The target was the UPF0235 protein FIV46_04885 from Alphaproteobacteria.

Target sequence: MTVLIRKTKSSVLLPVRLTPNASKNELGDVERDAAGQQVLKARVTVVPEKGKANKALVKLLSKELGIPASQISVASGATNRNKQIEISGDPDDLFTQITDWMKGRST

Starting antibody Fv, with its heavy chain (HC) and light chain (LC) each numbered sequentially: VH: QVQLVQSGAEVKKPGASVKVSCKASGYTFTSYFLNWVRQAPGQGLEWMGEIIPAVGKTYYDEKFQGRVTMTRDTSISTAYMELSRLRSDDTAVYYCARDGGNIFTNFKYWGQGTTVTVSS VL: DIQMTQSPSFLSASVGDRVTITCRASQSIYNFLAWYQQKPEKAPKRLIYKASTLSSGVPSRFSGSGSGTEFTLTISSLQPEDFATYYCQQFYEKPFTFGQGTKLEIK

Modelled complex:
């Protein structure tokens, strides 16, 4: 299976599939898409208007990961439910922290 | 040992530009972000912007947008901040600052400051 | 922009006193707050980050608390070297913003 997150020179990339108009804001499980690639599911309550859903997603990720919103951006898929989220910082530290966070969610 | 060493004091006339350098040592330059913060005489601290040295991406506070340019030269581990169309209220000490090296960072390491005086 | 308001702006105290400085954010910044100490003609020195984590080499008489919009810096027993100006700073969201500062003077 492929690794969920990827390092860059100054960040990690996290694939997310966003469902807007949900009943609550929450991060779901890691699931496989049709091509077998792992993706983190996310739901936000806001409408899928330009920018609103992305802002809500960044806020949700910031809260859940304990990473300030200043380090989180939508790298690709701004108008697409399938997104690459860029989390800026030390790639090695971020990779370890997010991998540990994923493990902690699985109990 | 992490060090940020800035260029020397500058005296400028209104309308001129200033370019302040910040040479980093004691760490891998491209692994950390750099920020520029200024402080007018007797005043508080004011964030100006950030550069990501690995890729050269910048973010500026909107009050400096159009007047500030932040760059870096990774071959000599040096960041630069250039402020154009100087006014007397740009008189300040200018600091470069580095984050603490984890994802919960803020400004752990500071340069010694560069005094820029703008006067007729 | 997130406004940071410190109180008091100025504080006079004696060696041995317990000192508390308050910082309020105009919106929730969760725990993404730092405290700095600055002495005349010197660069700031980070004391606390993530609201309550003591920076390495900082004496244990310094402590930080709070989350959301209200934060405190406490010096449990004031020492002569603690007379300085103190700043809070949010790093949740750009632009990063500082409180106006609290000048702590010897009585």
């Amino acid at each position: 299976m492929t690794v969920l997150i990827r390092k860059t020179k100054s960040s990690v990339l996290l694939p997310v599939r966003l469902t807007p108009n949900a009943s609550k804001n929450e991060l779901g499980d890691v699931e496989r898409d049709a091509a077998g690639q792992q993706v983190l599911k996310a739901r936000v309550t806001v409408v899928p208007e330009k920018g609103k859903a992305n802002k809500a997603l960044v806020k949700l990720l910031s809260k859940e990961l304990g990473i300030p919103a200043s380090q989180i951006s939508v790298a690709s898929g701004a108008t697409n439910r399938n997104k690459q989220i860029e989390i800026s910082g030390d790639p090695d530290d971020l990779f370890t922290q997010i991998t540990d966070w994923m493990k902690g969610r699985s109990t | 040992q992490v060090q940020l060493v800035q260029s020397g004091a500058e005296v400028k006339k209104p309308g001129a530009s200033v370019k302040v350098s910040c040479k980093a040592s004691g760490y891998t330059f491209t692994s950390y972000f750099l920020n520029w913060v200024r402080q007018a005489p007797g005043q508080g601290l004011e964030w100006m912007g950030e550069i990501i040295p690995a890729v050269g991406k910048t973010y500026y506070d909107e009050k400096f947008q159009g007047r500030v340019t932040m760059t870096r030269d990774t071959s000599i581990s040096t960041a630069y901040m250039e402020l154009s169309r100087l006014r007397s209220d740009d008189t300040a000490v200018y600091y470069c600052a580095r984050d603490g090296g984890n994802i919960f960072t803020n400004f752990k390491y500071w340069g010694q400051g560069t005094t820029v005086t703008v006067s007729s | 922009d997130i406004q940071m308001t410190q109180s008091p702006s100025f504080l006079s105290a004696s060696v041995g006193d317990r000192v508390t400085i308050t910082c309020r954010a105009s919106q929730s910044i969760y725990n993404f707050l730092a405290w700095y100490q600055q002495k005349p003609e010197k660069a700031p020195k980070r004391l606390i980050y993530k609201a309550s984590t003591l920076s390495s080499g900082v004496p244990s008489r310094f402590s930080g608390s709070g989350s959301g919009t209200e934060f405190t810096l406490t010096i449990s027993s004031l020492q002569p070297e603690d007379f300085a100006t103190y700043y809070c700073q949010q790093f949740y969201e750009k632009p990063f913003t500082f409180g106006q500062g609290t000048k702590l003077e010897i009585k």

All structures and outcomes described here were computational predictions, and none was confirmed by experiment.

## Mutant 1

The first mutant was HC S31N + HC I103Y. In the starting design, which served as the initial baseline, HC S31 in CDR-H1 only grazed target D90, while HC I103 in CDR-H3 lay against target I67, L94 and Q97. Predicted binding was weaker, and the pair was dropped. The mutant could not be placed reliably on the target. Tyrosine may have been too bulky, but the two effects were not separable.

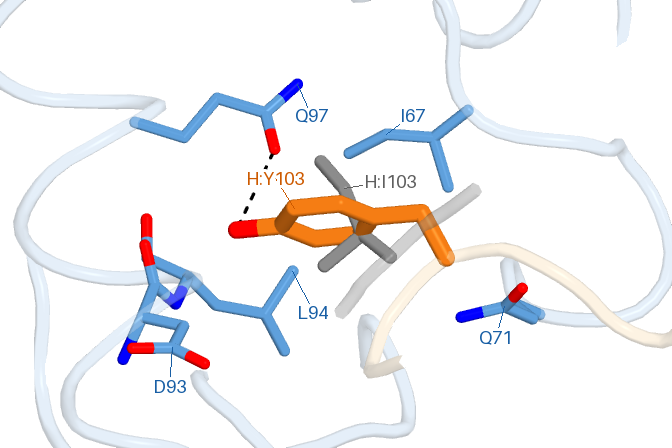
HC I103Y, with the old side chain in gray, the new one in orange and target I67, Q71, D93, L94 and Q97 in blue. In every panel, a dashed line is a polar contact in that particular model; only those that persist from model to model count as bonds in the text.

## Mutant 2

HC S31R + LC F32K changed the same marginal HC serine together with a CDR-L1 phenylalanine that covered target G66, I67 and P68. The pair was predicted to diminish binding greatly and was discarded. No dependable complex emerged, possibly because a charged, flexible lysine suited this largely nonpolar loop poorly.

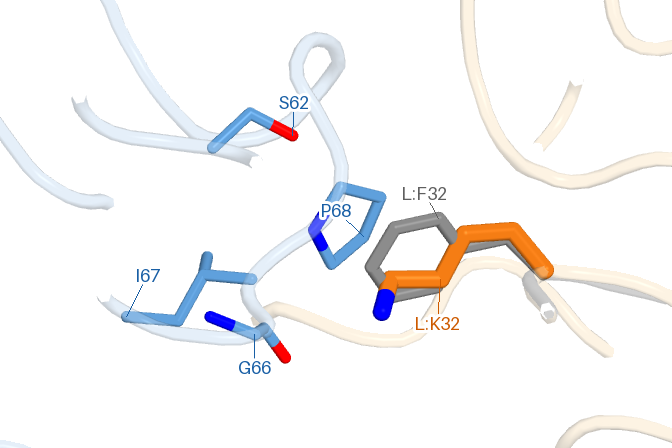
LC F32K, overlaid on the baseline pose beside target G66, I67 and P68.

## Mutant 3

HC I103N put a small amide in place of the isoleucine that contacted target I67, L94 and Q97. Predicted binding was stronger, and this mutant became the baseline. The asparagine stayed against target L94, hydrogen-bonded to target Q97 and made a backbone hydrogen bond with target Q71. These bonds apparently suited a partly polar site well enough to offset the loss of a backbone hydrogen bond between LC F91 and target S70.

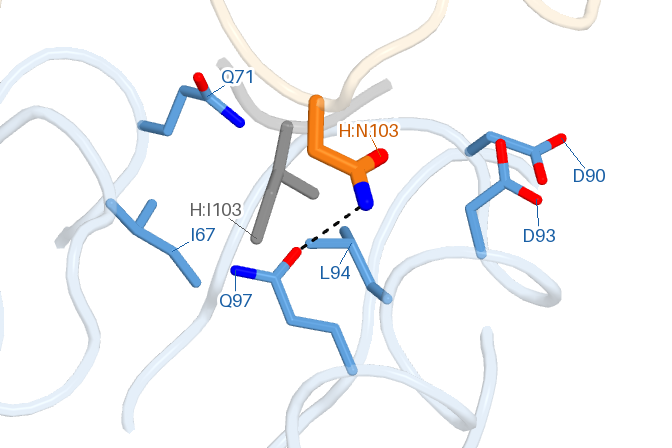
HC I103N among target I67, Q71, L94 and Q97.

## Mutant 4

HC S31P + LC Y92G altered the serine near target D90 and a CDR-L3 tyrosine that rested on target A69 and formed main-chain hydrogen bonds with target A69 and S70. Predicted binding was far weaker, so the baseline stood. The bound arrangement was uncertain. Glycine can make the same bonds, but its flexibility may have loosened the loop, and proline may have distorted CDR-H1.

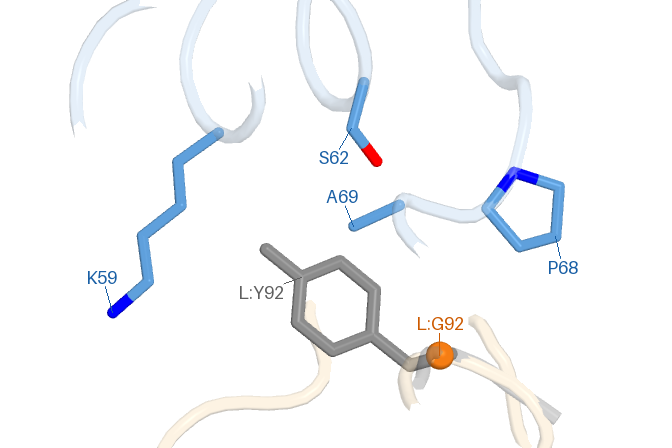
LC Y92G near target S62, P68 and A69.

## Mutant 5

HC N103F + LC F91Y replaced the asparagine that engaged target Q71, L94 and Q97 and added a hydroxyl to the CDR-L3 ring lying on target P68. This combination was predicted to diminish binding sharply and was set aside. No reliable structure was obtained, although phenylalanine could not have reproduced the hydrogen bonding of an amide side chain.

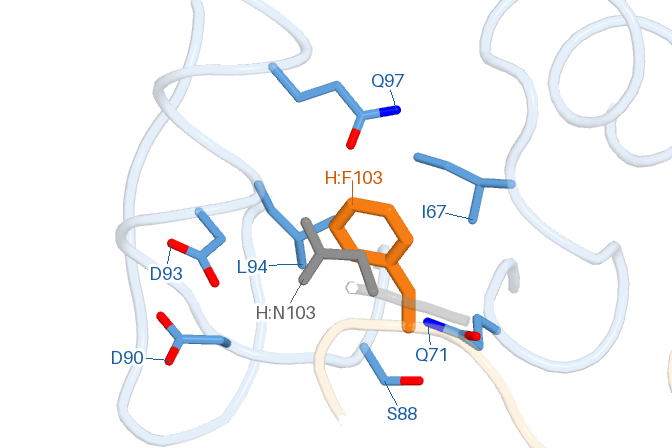
HC N103F facing target I67, Q71, L94 and Q97.

## Mutant 6

In HC T105P + LC Y30I, the original CDR-H3 threonine had brushed target S70 and Q71, and the CDR-L1 tyrosine had leaned on target K63. The pair was predicted to boost binding, and both substitutions entered the baseline. LC I30 contacted target S62 as well as K63, HC P105 lightly touched target P68, S70 and Q71, and HC F104 gained contact with target I67. Proline may have steadied CDR-H3, or isoleucine may have fitted the target helix better; neither was tested alone.

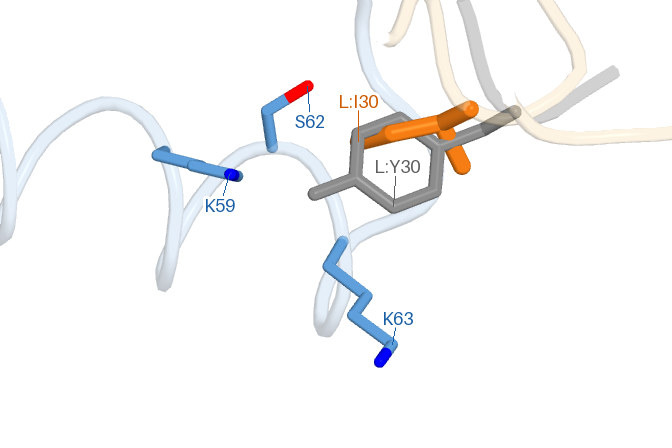
LC Y30I beside target K59, S62 and K63.

## Mutant 7

HC F33Y added a hydroxyl to the CDR-H1 ring that sat against target S88 and G89. Predicted binding was weaker, and phenylalanine was retained. The tyrosine hydrogen-bonded to target S88 and the backbone of target G89, while LC K94 gained contact with target S70. The new bonds probably did not repay the lost packing and the cost of removing water from the hydroxyl.

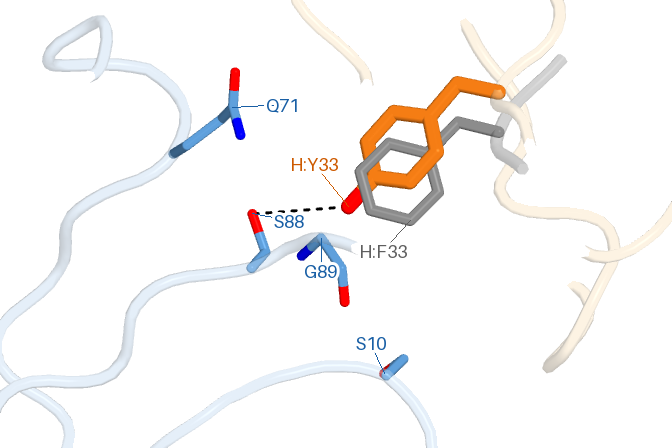
HC F33Y with target S10, Q71, S88 and G89.

## Mutant 8

HC F104L + LC F32P removed two rings that converged on target I67 and P68, the LC ring also reaching target G66. The mutant was rejected because its predicted binding was much weaker. Its position on the target was unresolved, plausibly because the loop had lost aromatic cover from both chains.

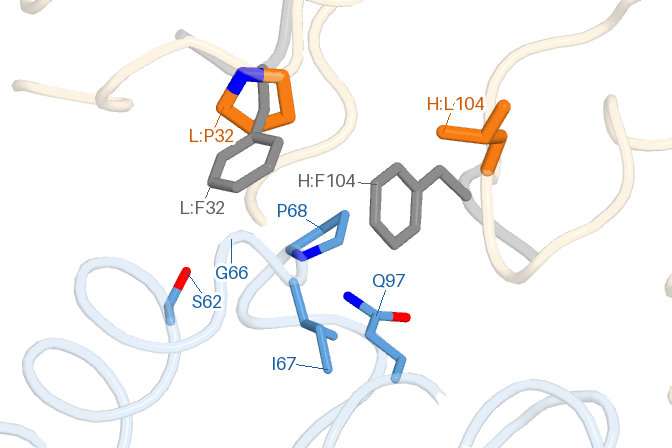
HC F104L + LC F32P, superimposed on the baseline pose around target G66, I67 and P68.

## Mutant 9

HC F104H + LC F32R exchanged the same two rings over target I67 and P68 for polar side chains. These substitutions were also predicted to diminish binding severely and were not kept. No trustworthy contacts could be assigned, but histidine and arginine were presumably poor partners for a hydrophobic surface.

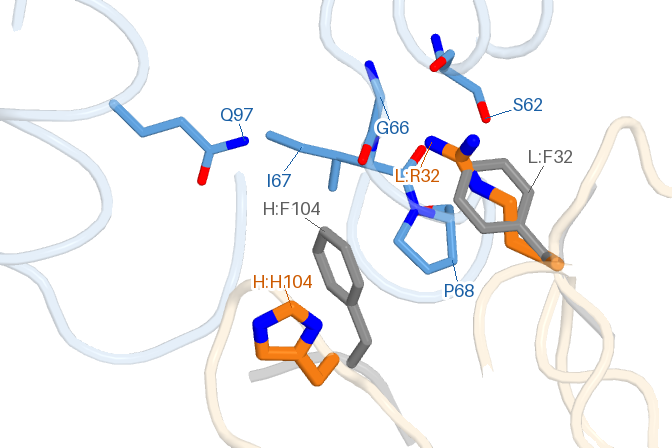
HC F104H + LC F32R, laid on the baseline pose near target G66, I67, P68 and Q97.

## Mutant 10

LC F91Y, this time alone, modified the ring resting on target P68. Predicted binding was essentially unchanged, and the baseline kept phenylalanine. Tyrosine preserved the contact. Its tolerance suggested that HC N103F had caused most of the loss in mutant 5, although the baseline had since changed.

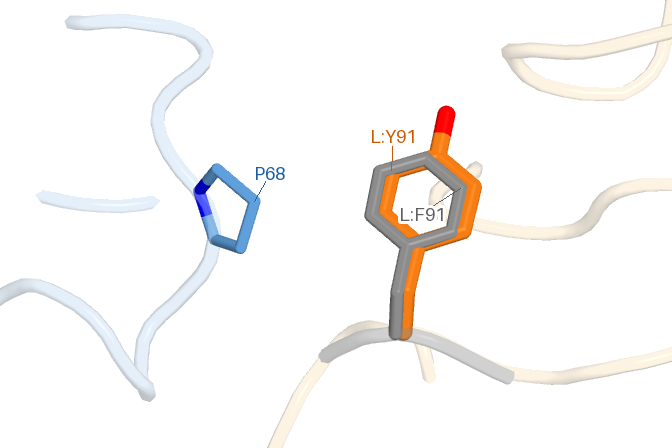
LC F91Y next to target P68.

## Mutant 11

HC V55Y enlarged a CDR-H2 valine that nestled against target K9 and S10. With tyrosine, predicted binding was far weaker, so valine stayed. The ring touched target S10 but not K9, and HC F33 lost contact with target G89. The added bulk may have displaced this side of the HC.

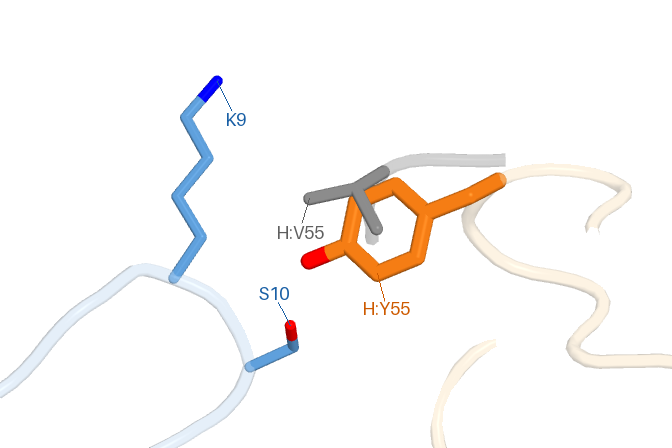
HC V55Y alongside target K9 and S10.

## Mutant 12

LC F32N changed only the ring spanning target G66, I67 and P68. This single substitution was predicted to diminish binding greatly and was abandoned. No well-defined complex resulted, probably because a short polar side chain could not supply the broad nonpolar face of phenylalanine.

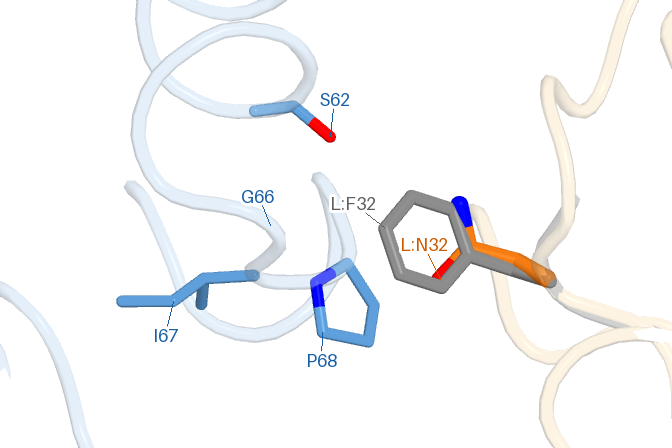
LC F32N, placed on the baseline pose by target G66, I67 and P68.

## Mutant 13

LC F32P introduced proline at the same contact with target G66 to P68, now with HC F104 intact. Predicted binding was again much weaker, and the baseline remained. The binding mode was indeterminate, as in mutant 8. Proline removed the aromatic surface and may also have strained CDR-L1.

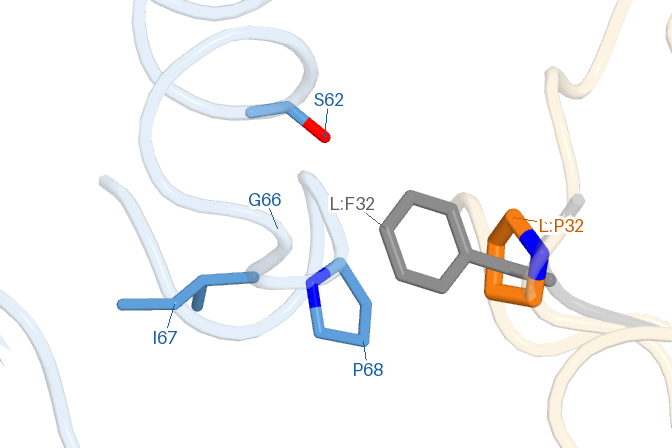
LC F32P, overlaid on the baseline pose with target S62, G66, I67 and P68.

## Mutant 14

HC I52P replaced a CDR-H2 isoleucine that scarcely reached target S10. It was predicted to diminish binding steeply and was not adopted. Proline made no persistent target contact, HC F33 lost target S88 and HC V55 lost target K9. Meanwhile, LC K50 gained a hydrogen bond to the backbone of target G66, and LC K94 met target S70. The isoleucine therefore seemed to matter mainly by positioning its neighbors.

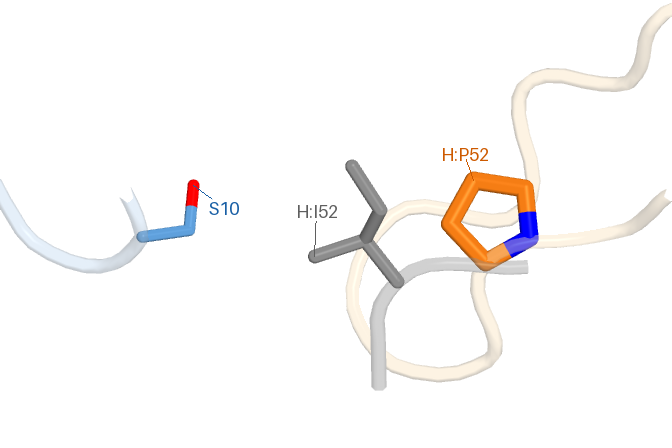
HC I52P near target S10.

## Mutant 15

LC F32L offered target G66, I67 and P68 an aliphatic side chain in place of the ring that covered them. Predicted binding was far weaker, and phenylalanine was kept. The mutant had no credible placement on the target. Hydrophobicity alone thus appeared insufficient, and the size or flatness of the ring probably mattered.

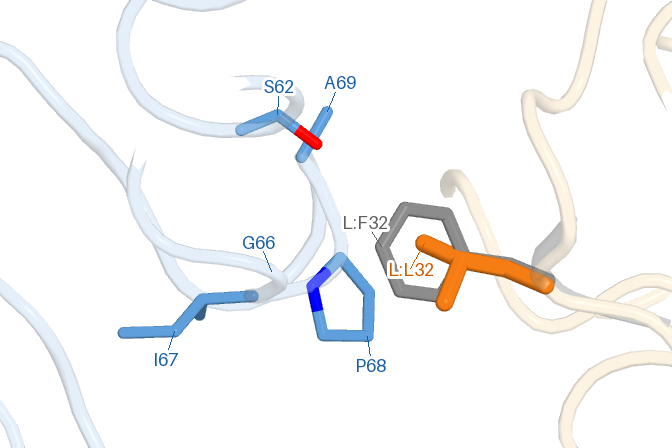
LC F32L, superimposed on the baseline pose beside target G66, I67, P68 and A69.

## Mutant 16

HC residues were left alone in LC F96L, which trimmed a CDR-L3 side chain that pressed on target S70. The substitution was predicted to boost binding and joined the baseline. Leucine had no lasting target contact, but LC F91 recovered its backbone hydrogen bond to target S70, and LC K94 settled against that serine. Target S10 now contacted HC F33 instead of HC V55. The smaller side chain may have let CDR-L3 sit closer to the target.

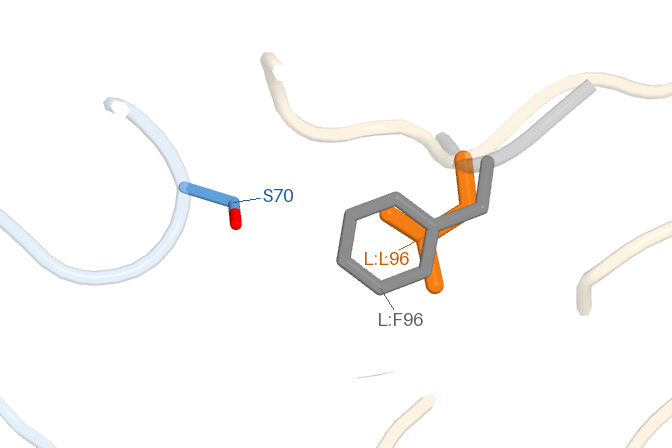
LC F96L with target S70.

## Mutant 17

HC V55S + LC E93T changed the valine lying against target K9 and a CDR-L3 glutamate that skimmed target S70. Predicted binding was weaker, and neither substitution was carried forward. LC T93 remained marginal, while HC S55 made no stable contact and HC A54 picked up target K9. Loss of the valine's nonpolar contact was the likelier cause, though it was not isolated.

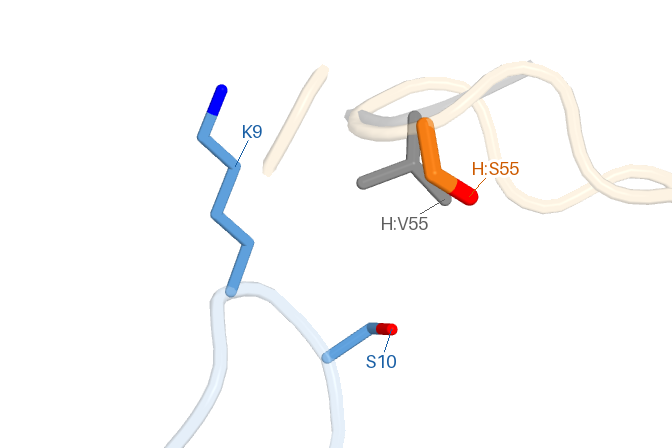
HC V55S near target K9 and S10.

## Mutant 18

LC I30M + LC E93R replaced the isoleucine on target S62 and K63 and reversed the charge at the fringe of target S70. Together they were predicted to diminish binding greatly, leaving the baseline in place. The modelled complex was too uncertain for contacts to explain the result or implicate either substitution.

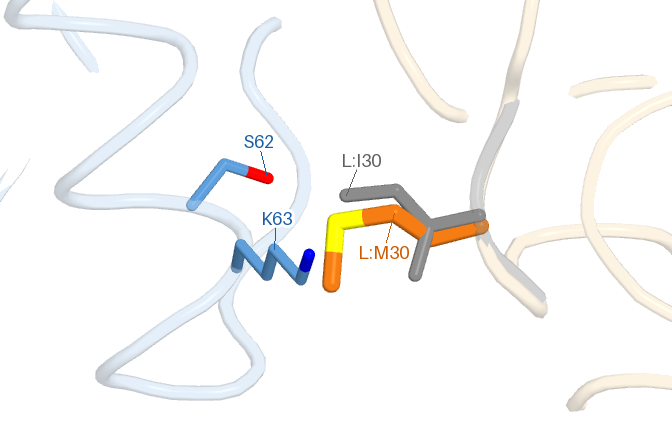
LC I30M, laid on the baseline pose next to target S62 and K63.

## The resulting design

The best design carried HC I103N + HC T105P + LC Y30I + LC F96L. Its interface was modelled with confidence, and its predicted binding was far stronger than that of the starting design.

Final sequence: VH: QVQLVQSGAEVKKPGASVKVSCKASGYTFTSYFLNWVRQAPGQGLEWMGEIIPAVGKTYYDEKFQGRVTMTRDTSISTAYMELSRLRSDDTAVYYCARDGGNNFPNFKYWGQGTTVTVSS VL: DIQMTQSPSFLSASVGDRVTITCRASQSIINFLAWYQQKPEKAPKRLIYKASTLSSGVPSRFSGSGSGTEFTLTISSLQPEDFATYYCQQFYEKPLTFGQGTKLEIK

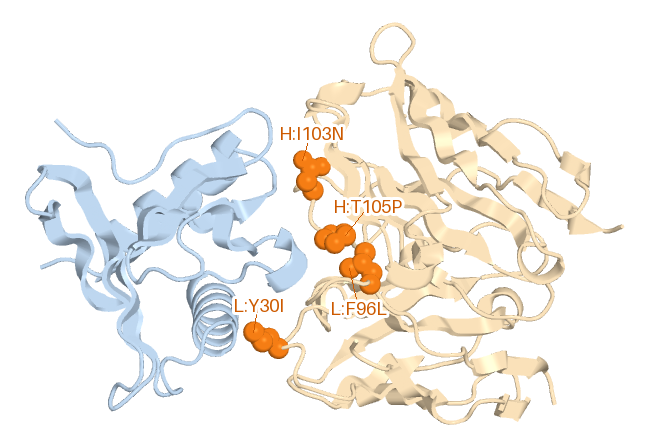
The whole final complex, with the target in pale blue, the binder in pale orange and side chains that differ from the start as orange spheres.

The predictions favored a binder that covered the target loop from G66 to P68 with aromatic rings. LC F32 accepted none of the replacements tried, and it shared this surface with HC F104 and LC F91, the latter tolerating tyrosine. Target A69 and S70 were held by backbone hydrogen bonds from LC Y92 and, for S70, LC F91, with LC K94 alongside and leucine preferred to phenylalanine at LC position 96.

Around this core, the predictions favored a small amide at HC position 103 near target Q71, a ring without a hydroxyl at HC position 33 against target S88 and G89, and a compact nonpolar residue at HC position 55 against target K9. HC P105 and LC I30 were favored as a pair. They argued against nonaromatic residues at LC position 32, proline at HC position 52, a bulky ring at HC position 55 and, less directly, aromatic residues at HC position 103.